# Shaping a minibinder against a bacterial thioesterase

The target is a thioesterase from Azospirillum sp. TSA6c, or possibly one domain of it. The binding site lies mainly across a set of strands and their neighbouring loops, and the binder is a helical protein of 93 residues.

Target sequence: MKLSAQETMAELIRFPWEPELQDARDLTPFVARIEKLEDLCGIRIGGISAHLDSVTADGLHFVKMMAEVTGLAGLGQVLDASVTVQCVAYDAAGRIVGVADEMLWQSGFRGMHALSVNLFCQAKPERFVIFPRK

Starting binder: SEEEERLVEELLRRALRVARRVREAMERGDEERARRLFRAFVERLEEKLKNPSFYRAAFRALNRIQSGRFTREEREDIEEVVKNALLIIFPRR

All structures and changes in binding described here are predictions, with no measurement behind them. Each design adds binder mutations to the incumbent, the best design so far, and is compared with it.

## Helices 3 and 4 against the strands

Design 1. What does Y55R + E79T do to the starting binder?

Result: Predicted affinity increases. On helix 3, Arg55 turns a hydrogen bond to target Asp58 into a salt bridge, matching its negative charge. On helix 4, Thr79 loses a hydrogen bond to target Asn118 but still packs against it and Phe120, while binder Glu76 picks up a bond to Asn118. Either mutation may be responsible, and both carry forward.

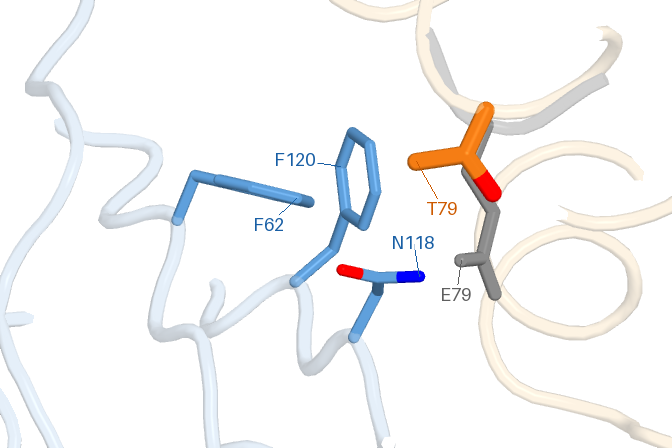
E79T near target Phe62, Asn118 and Phe120, with the old side chain gray, the new one orange and target residues blue. The close-ups each come from a single predicted structure, whose polar contacts are dashed; the text goes by what most predictions agree on, which may be fewer bonds.

Design 2. How does A34Y + R75Q + F90M compare?

Result: It is a poorer predicted binder. Tyr34 on helix 2 reaches target Leu12, but neutral Gln75 gives up the salt bridge to target Glu102, and Met90 lacks the earlier backbone hydrogen bond to target Ala57. The binder shifts and Arg55 loses its salt bridge too. These polar losses plausibly outweigh the added packing.

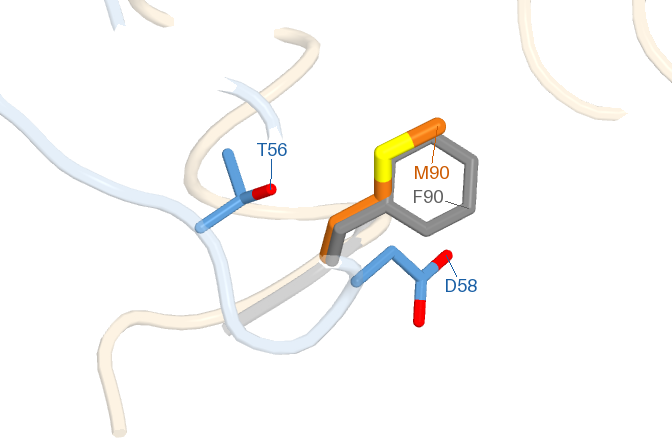
F90M near target Thr56 and Asp58, with the old binder laid onto the new pose.

Design 3. What follows from Q66S + S67R + P91G?

Result: A large predicted gain, making this the incumbent. On helix 3, Ser66 replaces a glutamine that had no steady contact, hydrogen-bonding to target Asp101 and packing against Glu102. Arg67 trades a hydrogen bond to target Trp105 for a salt bridge with Asp101, despite the like charge of target Arg133 nearby.

In the tail, Gly91 takes over the backbone bond to target Ala57 from binder Phe90; unlike proline, glycine is flexible and has a backbone NH to offer. The pose shifts, and binder Arg93 gains a backbone bond to target Val55. The credit belongs to the three mutations together.

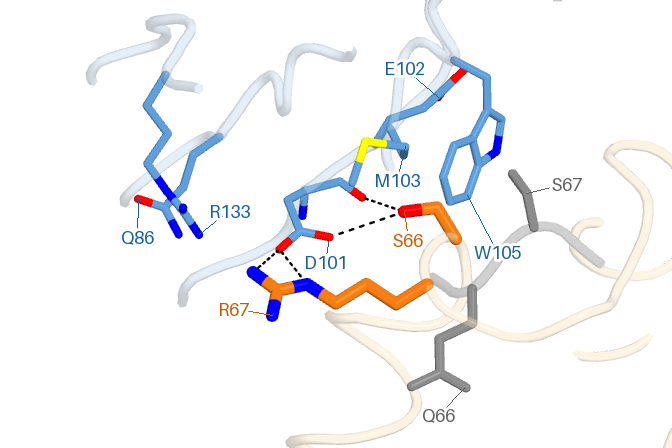
Q66S + S67R near target Asp101, Glu102, Trp105 and Arg133.

Design 4. What happens with R92M in the tail?

Result: The mutation is predicted to weaken binding. Arg92 rests against target Pro19, whereas Met92 rests against Leu21. Binder Glu80 even gains a salt bridge to target Lys64, so the contacts leave the loss unexplained.

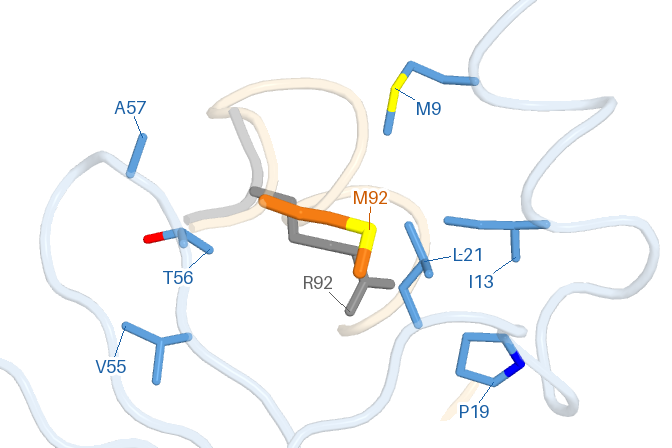
R92M near target Pro19 and Leu21.

Design 5. How does helix 4 respond to E80R + L87F + F90W?

Result: The design comes out behind in the prediction. Arg80 only grazes the target loop around Phe15. Phe87 loses leucine's contact with target Phe62, and Trp90 loses phenylalanine's contact with target Leu60. The larger side chains may fit this surface less well.

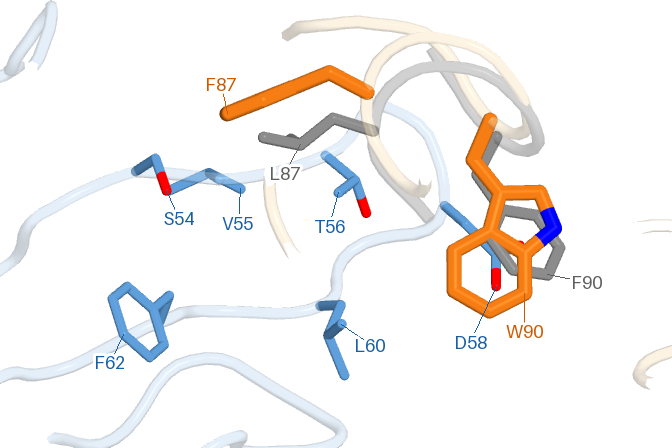
L87F + F90W near target Ser54, Thr56, Leu60 and Phe62.

Design 6. What is the effect of A34V + R72E?

Result: Predicted affinity holds steady. Position 34 has no steady target contact either way. On helix 4, Glu72 gives up arginine's hydrogen bond to the backbone of target Ala114 and merely brushes Ser116, suggesting that this bond is dispensable.

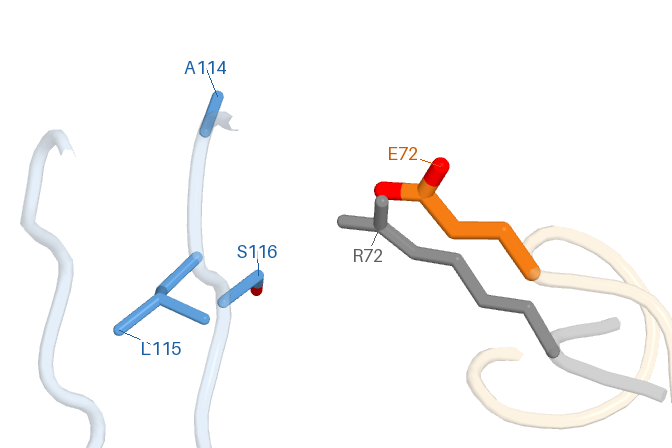
R72E near target Ala114, Leu115 and Ser116.

Design 7. What does F59I do on helix 3?

Result: It is predicted to strengthen binding and becomes the incumbent. Ile59 keeps the hydrophobic contact with target Leu60 but drops the one with Phe120. Elsewhere, binder Glu80 pairs with target Lys64 and binder Val81 meets target Phe15. The smaller, branched side chain may let the helices settle more comfortably.

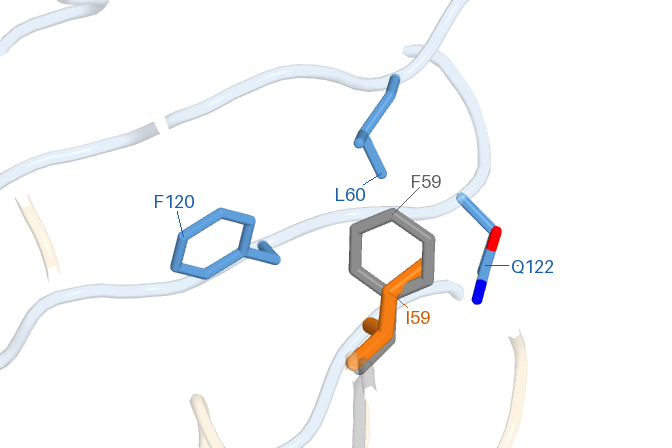
F59I near target Leu60, Phe120 and Gln122.

## The tail and the rim of the site

Design 8. How does R93A fare at the binder's C-terminus?

Result: Predicted binding is essentially unchanged, so the incumbent stays. Alanine keeps both the packing and the backbone hydrogen bond with target Val55. A bond between backbones needs no long side chain, which probably explains the tolerance.

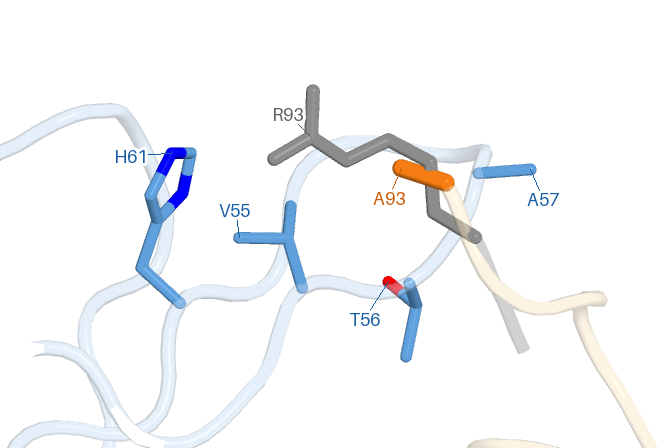
R93A near target Val55, Thr56 and Ala57.

Design 9. What comes of I59R + E80W + R93W?

Result: Predicted affinity decreases sharply, and the binder can no longer be placed reliably. Arg59 puts a charge where isoleucine met hydrophobic target Leu60, and Trp80 cannot form a salt bridge with target Lys64. Trp93 adds bulk to the tail. The cause cannot be pinned on any one of them.

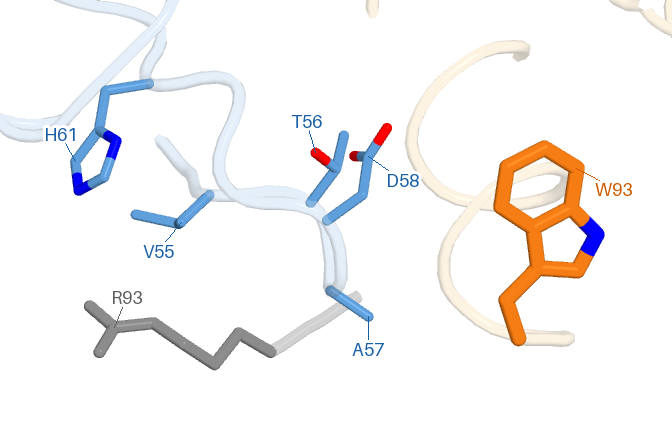
R93W near target Val55, Thr56 and Ala57, with the variant laid onto the earlier pose.

Design 10. What about R35K + R75P + N84Q?

Result: A large predicted loss, with no trustworthy binding arrangement. In the incumbent, Arg35 has no steady contact, while Arg75 and Asn84 just skim target Glu102 and Phe15, respectively. Proline disrupts helical hydrogen bonding, so distortion of helix 4 is a plausible but untested cause.

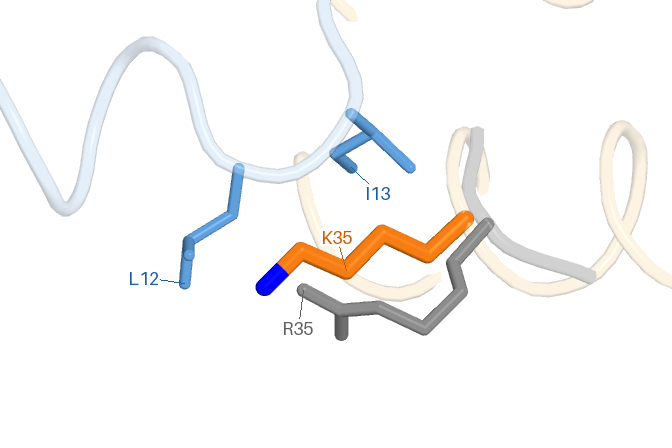
R35K near target Leu12 and Ile13, with the variant laid onto the earlier pose.

Design 11. What does L7E change from helix 1?

Result: The prediction is about level. Neither leucine nor glutamate makes a steady target contact. The binder shifts, bringing its Met26 against target Glu11 and Leu12, without a clear predicted benefit.

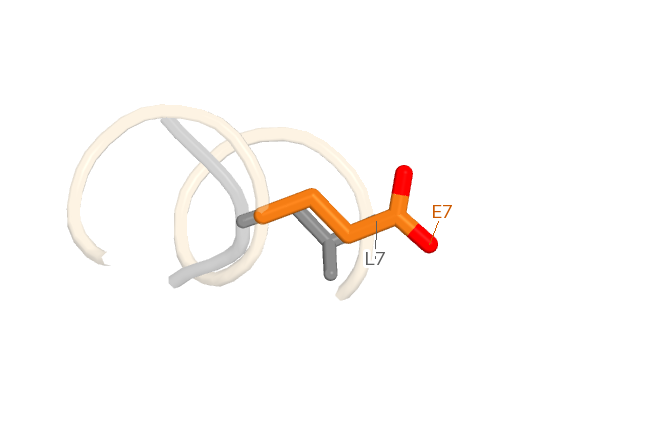
L7E, with no target residue close enough to be drawn.

Design 12. Where does L62H + E76Q + R93S land?

Result: It comes out behind in the prediction. His62 keeps leucine's contact with target Phe120 and adds Asn118, and Ser93 preserves the bond to target Val55. Gln76, however, loses glutamate's hydrogen bonds to target Ser116 and Asn118, and the salt bridges from binder Arg72 and Glu80 disappear. Thinning this polar network may account for the loss.

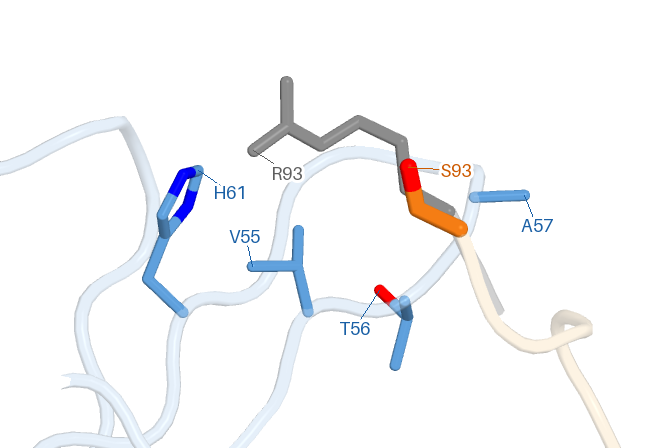
R93S near target Val55, Thr56 and Ala57.

Design 13. How does E31R + L62V perform?

Result: There is no clear change in predicted affinity. Arg31 on helix 2 gains a hydrogen bond to the backbone of target Glu11, and Val62 still supplies a hydrophobic partner for target Phe120. The shifted binder loses contacts with target Lys64 and Phe15, perhaps offsetting the new bond.

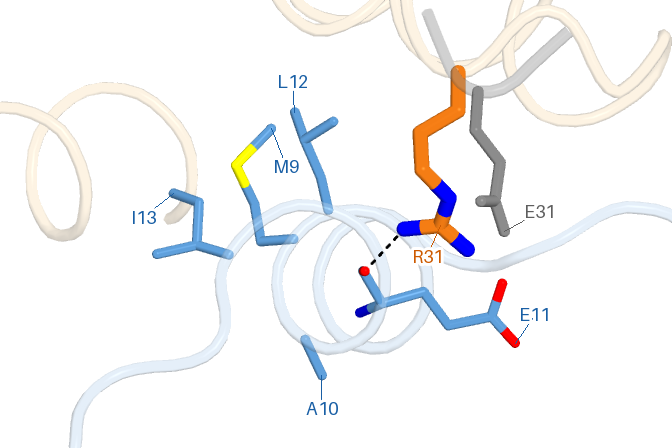
E31R near target Glu11 and Leu12.

## Across the strand face and its edge

Design 14. What does T79A do within helix 4?

Result: Predicted binding stays about the same. Ala79 still touches target Asn118 but no longer reaches Phe120. As the pose shifts, binder Glu76 replaces Glu80 as the partner of target Lys64. Threonine's extra reach appears to matter little.

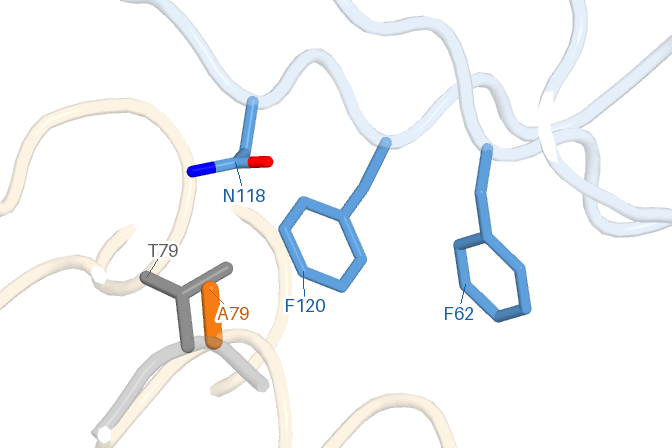
T79A near target Phe62, Asn118 and Phe120.

Design 15. What is the outcome of N84Q + F90E?

Result: It roughly ties with the incumbent in the prediction. Gln84 loses a faint contact with target Phe15. Glu90 hydrogen-bonds to target Thr56 but sits near the like charge of Asp58, and binder Arg55 loses its salt bridge there. The new bond may partly compensate.

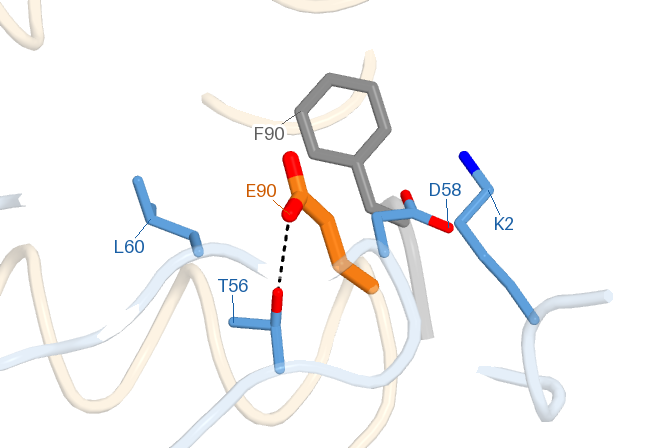
F90E near target Thr56, Asp58 and Leu60.

Design 16. How does R67Y + E80Y + R93W measure up?

Result: Predicted affinity decreases. Tyr67 packs against target Asp101 and Met103 but cannot keep the salt bridge. Tyr80 likewise leaves target Lys64, meeting Gln6, Met9 and Ala10 in a shifted pose. Trp93 retains the bond to target Val55. The added packing seems a poor exchange for the charge pairs.

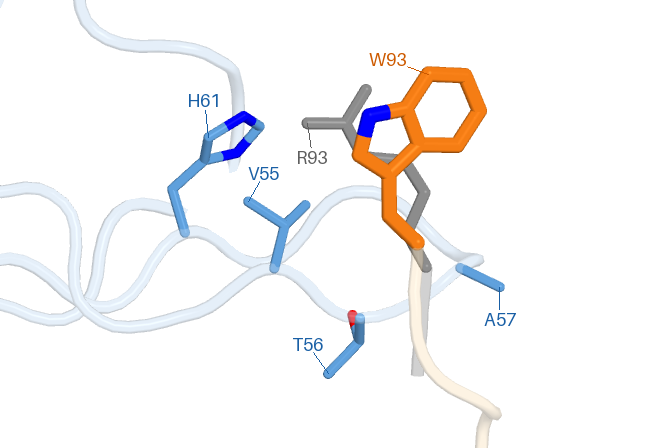
R93W near target Val55, Thr56 and Ala57.

Design 17. What happens to helix 3 with N63G?

Result: The design is a poorer predicted binder. Asn63 packs against target Val99, Ala100 and Phe120 and hydrogen-bonds to the backbone of Phe120. Glycine keeps only the backbone bond to target Asp101. The missing side chain is the likely cause, though glycine may also loosen the helix.

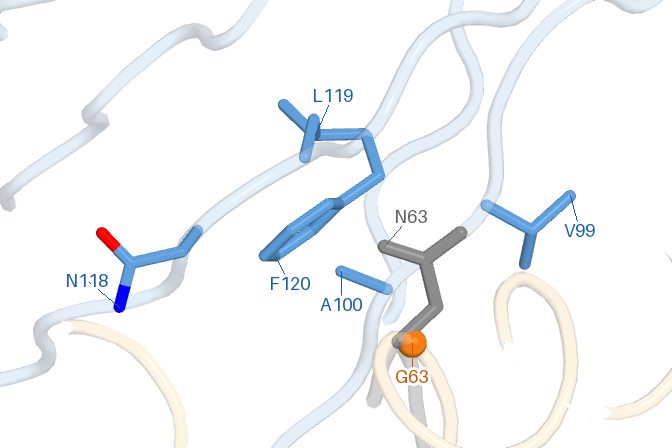
N63G near target Val99, Ala100 and Phe120.

Design 18. What does K83Y + F90W bring?

Result: It falls far behind in the prediction. Tyr83 replaces lysine's salt bridge to target Asp53 with hydrogen bonds to Asp53 and Ser54, while Trp90 adds contact with target Leu60. The pose shifts, and binder Arg72 and Glu76 lose hydrogen bonds to target His113, Ser116 and Asn118. The bulky rings may push helix 4 out of position.

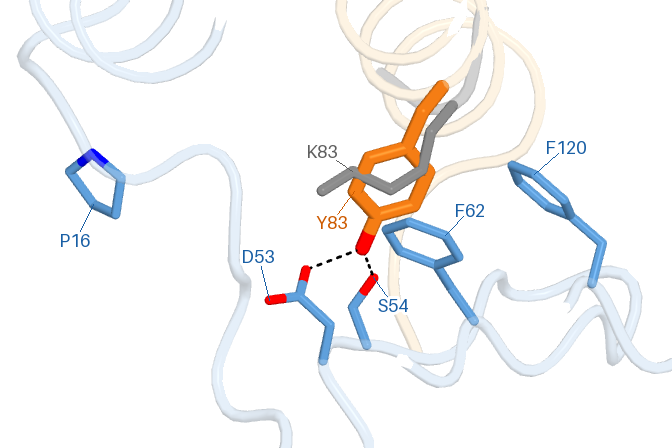
K83Y near target Asp53, Ser54, Phe62 and Phe120.

Design 19. What does F90E do alone?

Result: Predicted affinity is little changed. Glu90 gives up packing against target Thr56 and Asp58 and brings its negative charge close to Asp58. The contacts do not explain why this is tolerated.

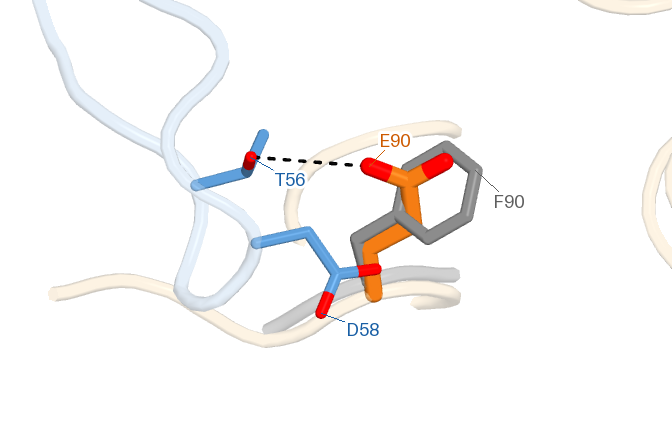
F90E near target Thr56 and Asp58.

## What this target wants from a binder

Design 7 is the best overall, carrying Y55R + F59I + Q66S + S67R + E79T + P91G. It is a far better predicted binder than the start, with a confidently modelled interface.

Its sequence: SEEEERLVEELLRRALRVARRVREAMERGDEERARRLFRAFVERLEEKLKNPSFRRAAIRALNRISRGRFTREEREDITEVVKNALLIIFGRR

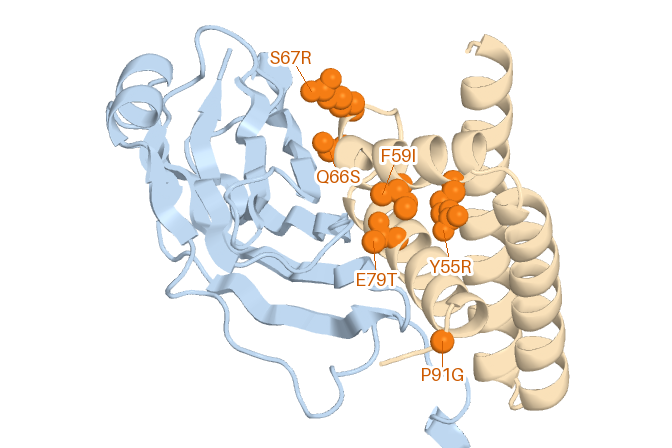
The whole final complex, with the target pale blue, the binder pale orange and side chains that differ from the start as orange spheres.

On binder helix 3, the predictions favor Asn63 against the target strands and compact, hydrophobic Ile59 beside target Leu60, each supported by a single mutation. With evidence only from combinations, they also favor Arg55 facing target Asp58, and small, polar Ser66 with positive Arg67 at target Asp101.

On helix 4, they favor keeping Glu76 near target Ser116 and Asn118, Lys83 against target Asp53, and Leu87 over target Ser54 and Thr56. The tail binds through its backbone in the models, with Gly91 at target Ala57 and position 93 at target Val55. Alanine is tolerated at binder positions 79 and 93, as is glutamate at 90.

The predictions argue against Gly63 and Met92 in the binder. Arg59, Pro75, Trp90 and aromatic residues at 80, 83 or 87 also call for caution, although each appears only alongside other mutations. Overall, the predictions favor matched charges and modestly sized side chains over added bulk.